The surface this antibody Fv covered on its target, an archaeal periplasmic divalent cation tolerance protein, was rich in lysine and arginine and spanned two helical stretches and their adjoining loops. All structures and binding outcomes here came from computation rather than experiment.

Target: MIIVYTTCSSRKEAEKISMSLLRKKLAGCCNVFPVASAYLWKGKIEKAKEHSIIIKTSGKNFSAVEREIKRLNSYKIPCIEGWDVAHAEHNYASWFDRELKGAGKGREATGNRWKK

Starting Fv: VH: QVQLQQSDAELVKPGASVKISCKASGYDIADYRMHWAKQKPEQGLEWIGYIFAYNGDTKYNEKFKGKATLTADKSSSTAYMQLNSLTSEDSAVYFCKRGPDDHWGQGTTLTVSS VL: DIQMTQSPASLSVSVGETVTITCRASENIYGDLAWYQQKQGKSPQLLVYAADFLDDGVPSRFSGSGSGTQYSLKINSLQSEDFGSYYCQHDLNYPETFGGGTRLEIK

The predicted pose of the binder on its target:
Amino acid sequence: MIIVYTTCSSRKEAEKISMSLLRKKLAGCCNVFPVASAYLWKGKIEKAKEHSIIIKTSGKNFSAVEREIKRLNSYKIPCIEGWDVAHAEHNYASWFDRELKGAGKGREATGNRWKK
Amino acid sequence: QVQLQQSDAELVKPGASVKISCKASGYDIADYRMHWAKQKPEQGLEWIGYIFAYNGDTKYNEKFKGKATLTADKSSSTAYMQLNSLTSEDSAVYFCKRGPDDHWGQGTTLTVSS
Amino acid sequence: DIQMTQSPASLSVSVGETVTITCRASENIYGDLAWYQQKQGKSPQLLVYAADFLDDGVPSRFSGSGSGTQYSLKINSLQSEDFGSYYCQHDLNYPETFGGGTRLEIK
């Protein structure tokens, strides 16, 4: 399991990226949140209001996730960073793996809190 | 505030060319793709293509290849669509639109009349 | 190219009625679909993006739904300002084709 981090110019853009990844089973979870960004540009500190996405996926999906973010992100050079997940709670990790594979037999229509 | 201001309505003769402008304000035109669409009365909307002013990249609907040429001038913050070899079938309202945030120009009416 | 088949082409209804407009894609578009409203003589305005997200300022009586190849726009308790034309558009790939449109008129 890895986390992919990206930033977007708007909430709508972040929502479009998130839903595209989930619907294509390229991610199991996306968390969208507003951020106040500050960064160096031409020797000065610049500020922006942006939206970030934390994308939870498998390492094998990184290239496909990167391609989809680039397709939908308005930025010419979007931030796209991957982190290995060193530790995950066992039941969460197992559920996550099943959702990315298209779910195993026998768990159809469960009260799983991830399937609201 | 983002605004897209299109050039005025055009009345032209068959066989001519026209260049419709879309002037962007409130943002850097190089940061977003500019899309163009055609709308004939009672026939709905057709996607023409886009230009990405950052690097000049274009994508065209195959139907409009050879008919439309998309360009942009970053220094004037203006996108352009040139339509060639005009016929009465080119009479329509043409829109520019900034993707993905969906800001539209006001439309430019083109009338091709002999 | 992905074809978008929109129905009905026109509809006459009264204020207060519930309206459903549909869009069928020729292949799976994974919810990469927008709905637009267009008033006579105006540019289109976004209502719904990503199949079921309302754009900011759009009244809650509008809703989008669907998946795969089948999508719908629903207007509950129609208001007088809702009359006009409606279009779907996919943005899965290029060309980003529109549906043929639905003209919503007062009965």

Numbering ran sequentially along each chain, without an antibody scheme. Residues marked VH or VL belonged to the binder, and all others to the target. Each candidate was built on and compared with the reference, the best design up to that point.

The first candidate combined VL Y49L and D56Y. VL Tyr49, a framework residue, had hydrogen-bonded to Arg11 and Glu15 while lying against Lys12, Glu15 and Lys16, and VL Asp56 in CDR-L2 had paired with Arg11. Predicted binding was far worse, with no reliable pose. Losing either polar anchor could have been responsible.

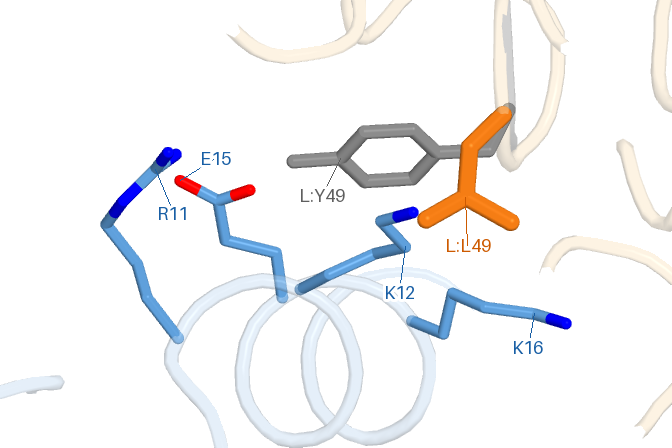
VL Y49L laid onto the reference pose, with the old side chain gray, the new one orange, and the target's Arg11, Lys12, Glu15 and Lys16 blue. Throughout, dashed lines are the polar contacts of just the one model drawn; a bond that most other predictions lack is treated as absent in the text.

Next, VH D31Y in CDR-H1 and VL D56E changed the aspartates that formed salt bridges with Lys76 and Arg11, respectively. This candidate was predicted to bind about as well, and the reference stayed. The tyrosine only grazed Ser74 and Tyr75, the glutamate found no lasting partner, and VH Asp101 lost its hydrogen bond to Ser10. Neither salt bridge seemed essential.

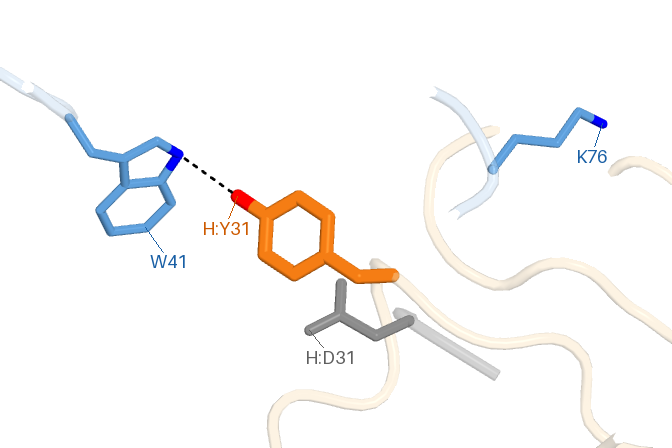
VH D31Y with target Trp41 and Lys76.

VH D101A removed that CDR-H3 bond to Ser10, while VL Y30F took the hydroxyl off a CDR-L1 ring resting on Lys24. The pair was predicted to bind far worse. With no dependable pose, and the mutations made together, the cause remained open.

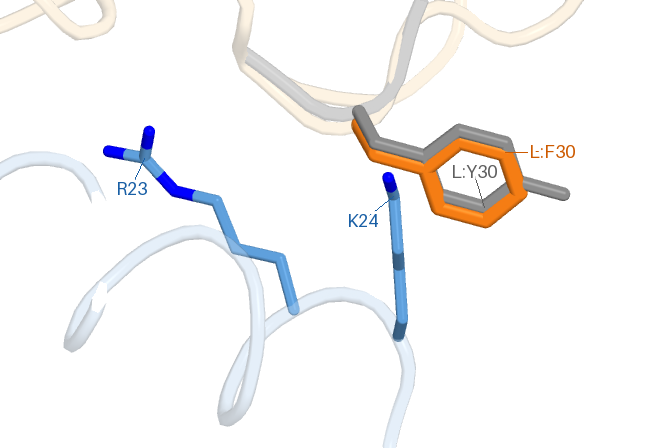
VL Y30F with target Arg23 and Lys24.

VL G31F put a ring on a CDR-L1 glycine whose backbone hydrogen-bonded to Arg23. The prediction was for far worse binding, and the complex could not be placed with confidence. Perhaps so close an approach left no room for the side chain.

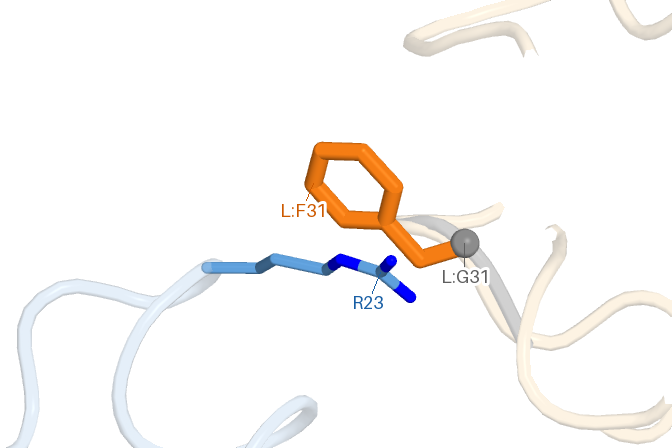
VL G31F laid onto the reference pose, with target Arg23.

In CDR-L2, VL F53D replaced a ring that lay against Glu15 and Met19. It too was predicted to bind far worse, without a trustworthy pose. Aspartate would plausibly have left the methionine uncovered and repelled the glutamate.

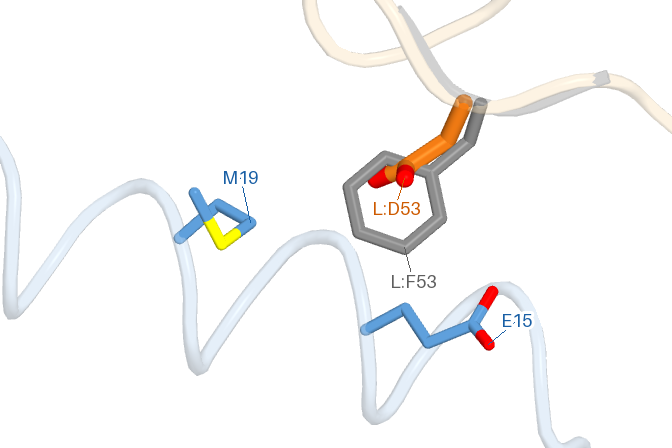
VL F53D laid onto the reference pose, with target Glu15 and Met19.

VL Y49Q changed the tyrosine bonded to Arg11 and Glu15, and VL D91E lengthened a CDR-L3 aspartate that paired with Lys16 and met Arg71 through its backbone. Far worse predicted binding followed, and no clear pose emerged. Keeping polarity and charge was evidently not enough, suggesting that shape mattered at one or both sites.

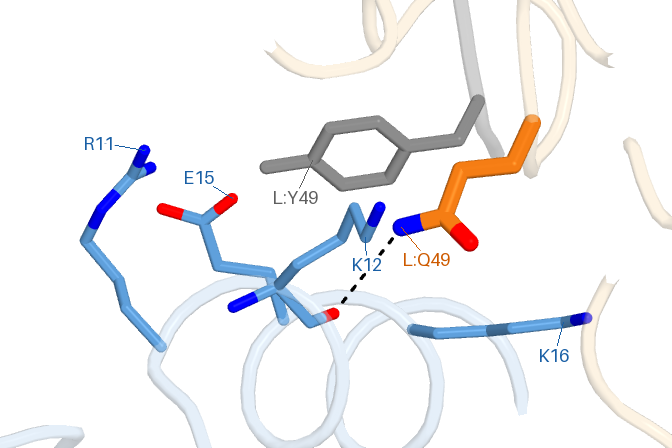
VL Y49Q with target Arg11, Lys12, Glu15 and Lys16.

VL D32N neutralized a CDR-L1 aspartate that formed salt bridges with Lys24 and Arg71 but also sat near Glu68. This candidate was predicted to bind better and became the reference. The asparagine hydrogen-bonded to Ser20 and Arg71, probably preserving a polar fit while relieving repulsion from Glu68.

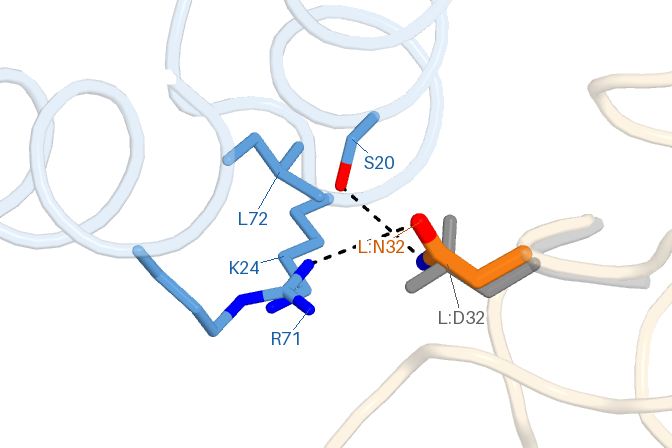
VL D32N with target Ser20, Lys24, Arg71 and Leu72.

VL Y49W and F53L then changed both aromatics flanking Glu15, the first also touching Arg11, Lys12 and Lys16, the second Met19. The result was predicted to bind far worse and gave no credible pose. Tryptophan's bulk and lack of a hydroxyl, or leucine's smaller surface, may have spoiled the fit.

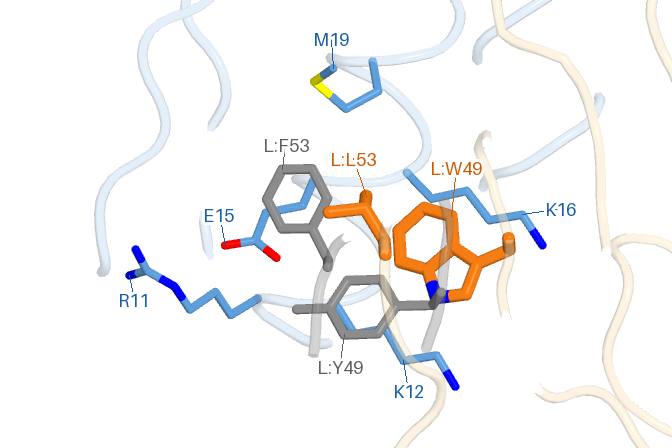
VL Y49W and F53L with target Arg11, Lys12, Glu15, Lys16 and Met19.

VH D31N and Y32H came together in CDR-H1. In the current reference, VH Asp31 only brushed Ser74 and Tyr75, while VH Tyr32 hydrogen-bonded to Ser9 and leaned on Ser74. Predicted binding was better, so both were carried forward. The asparagine made the same light contact, and the histidine kept Ser74 but lost Ser9. These contacts did not explain the gain, and neither mutation could be credited alone.

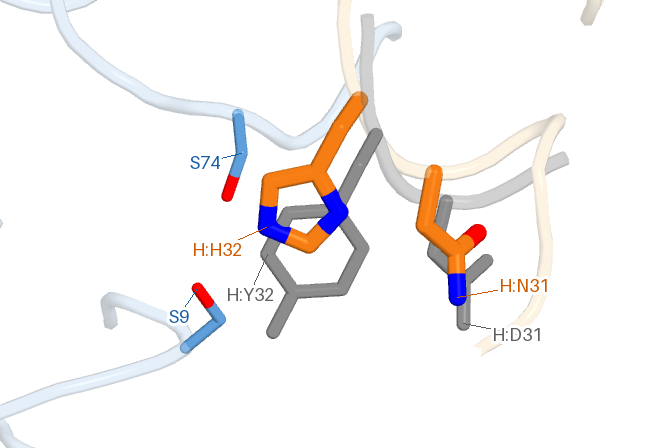
VH D31N and Y32H with target Ser9 and Ser74.

VL A50Q enlarged a CDR-L2 alanine that touched Lys16 and bonded to Arg23 through its backbone. It was predicted to bind worse. The glutamine kept those contacts, reached Met19 and added a hydrogen bond to Arg23, but crowding or the cost of immobilizing a flexible side chain may have outweighed them.

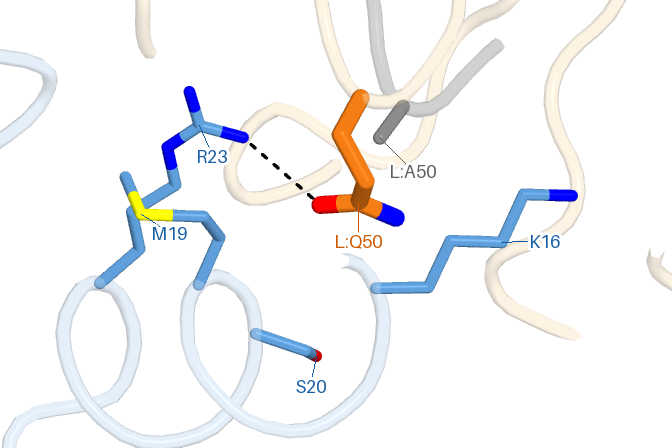
VL A50Q with target Lys16, Met19, Ser20 and Arg23.

VL G31L returned to the glycine whose backbone held Arg23. The candidate was predicted to bind far worse, with its placement unresolved. Like phenylalanine, leucine may have been too large, or the loop may have needed a backbone conformation that favors glycine.

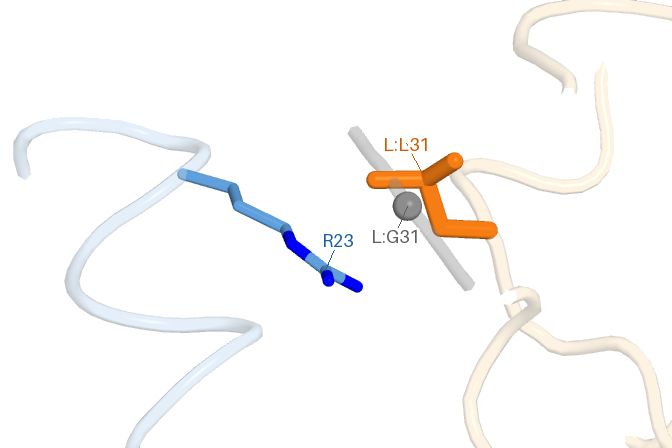
VL G31L with target Arg23.

VL Y30I replaced the ring lying on Arg23 and Lys24, and VL L92D changed a CDR-L3 residue whose backbone bonded to Arg71. Together they were predicted to bind far worse. Both positions kept their contacts, and the aspartate added a salt bridge to Lys24. However, VL Asn32 lost its bond to Arg71, and VH Asp101 bonded to Ser10 while coming close to the like-charged Glu13. A shifted interface may have cost more than the new ion pair returned.

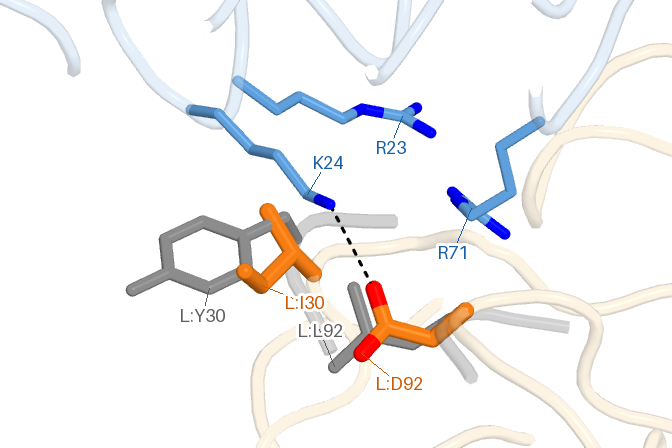
VL Y30I and L92D with target Arg23, Lys24 and Arg71.

In CDR-H2, VH F52H replaced a phenylalanine resting against Lys76. This mutation was predicted to bind better and joined the reference. Histidine kept that contact and hydrogen-bonded to the backbone of Ser74 and Lys76, while VH Asn55 and Asp57 also closed on Lys76. A ring with polar nitrogens likely suited the loop's exposed backbone.

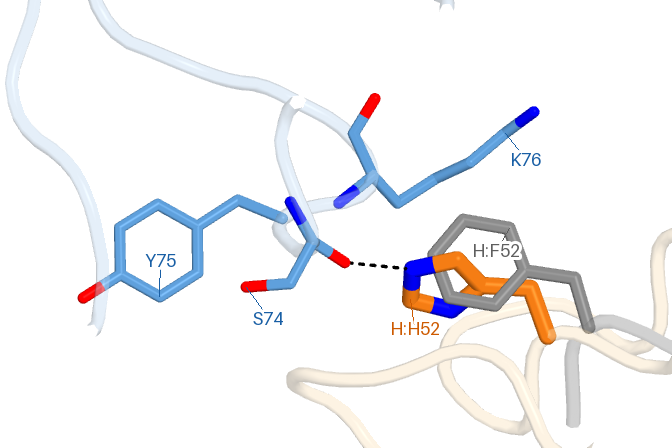
VH F52H with target Ser74, Tyr75 and Lys76.

VL G31R placed a long, positive side chain on the glycine bonded to Arg23. Predicted binding was far worse, again without a settled pose. Charge repulsion may have contributed, but bulk or the loss of glycine's flexibility would explain all three substitutions here.

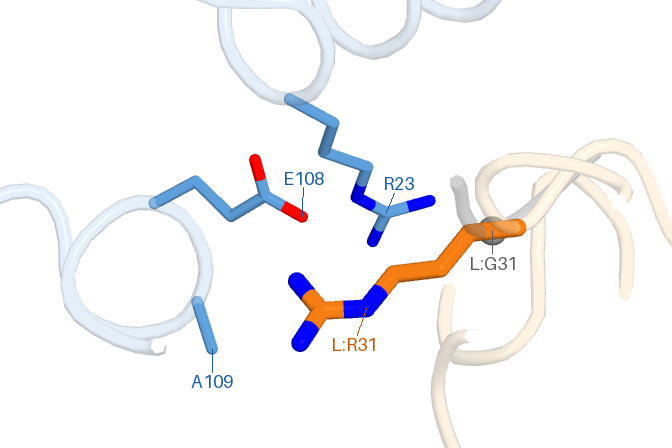
VL G31R with target Arg23, Glu108 and Ala109.

VH R33Y changed a CDR-H1 arginine that hydrogen-bonded to the backbone of Lys70 and Asn73. Predicted binding hardly moved, and the arginine stayed. The tyrosine lay against Ser74 and VH Pro100 met Glu13, while VH Asp101 lost Lys16 and VL Tyr49 lost its bond to Arg11. Gains and losses apparently balanced.

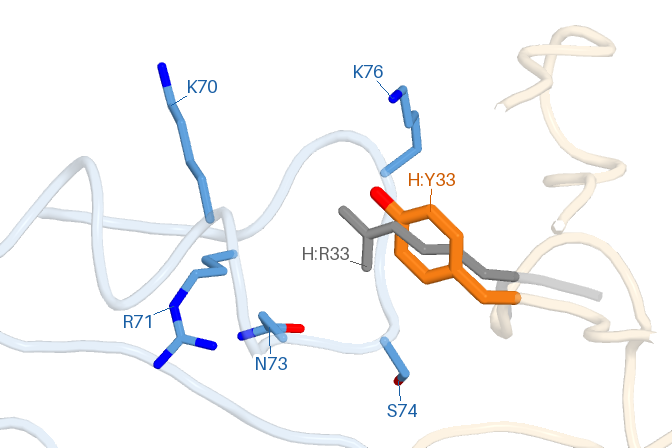
VH R33Y with target Lys70, Arg71, Asn73, Ser74 and Lys76.

The best design overall carried VL D32N with VH D31N, Y32H and F52H. It was predicted to bind far better than the start, with a confidently modelled interface.

Final Fv: VH: QVQLQQSDAELVKPGASVKISCKASGYDIANHRMHWAKQKPEQGLEWIGYIHAYNGDTKYNEKFKGKATLTADKSSSTAYMQLNSLTSEDSAVYFCKRGPDDHWGQGTTLTVSS VL: DIQMTQSPASLSVSVGETVTITCRASENIYGNLAWYQQKQGKSPQLLVYAADFLDDGVPSRFSGSGSGTQYSLKINSLQSEDFGSYYCQHDLNYPETFGGGTRLEIK

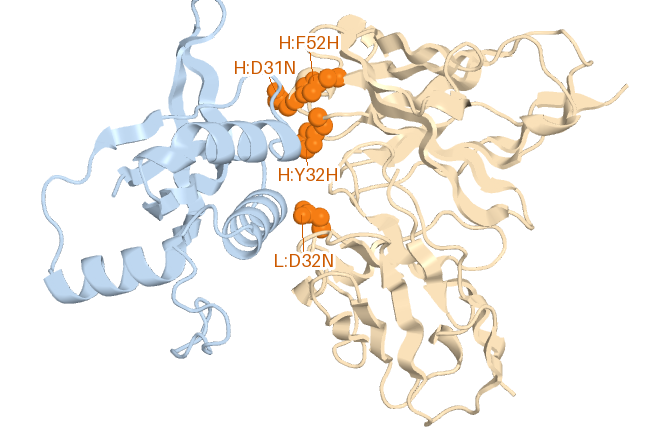
The final complex, with the target pale blue, the binder pale orange and the mutated side chains as orange spheres.

Along the target's Arg11 to Lys24 helix, the predictions favored glycine at VL 31 and alanine at VL 50, both offering backbone to Arg23, and phenylalanine at VL 53 over Glu15 and Met19. They also favored keeping VL Tyr49 and Tyr30, though these were only changed alongside other residues. Acidic side chains met the surrounding positive charges in the final model: VL Asp52 at Arg23, VL Asp55 at Lys12, VL Asp56 at Arg11, VL Asp91 and VH Asp101 at Lys16, and VH Asp57 at Lys76.

Elsewhere, the predictions preferred neutral hydrogen-bonding groups: asparagine at VL 32 between Ser20 and Arg71, histidine at VH 52 against the Ser74 to Lys76 backbone, and the VH Asn31 and His32 pair beside Ser74. They argued against bulk at VL 31 or 50, and against adding acid simply because the surface was basic, especially near the target's Glu15 or Glu68.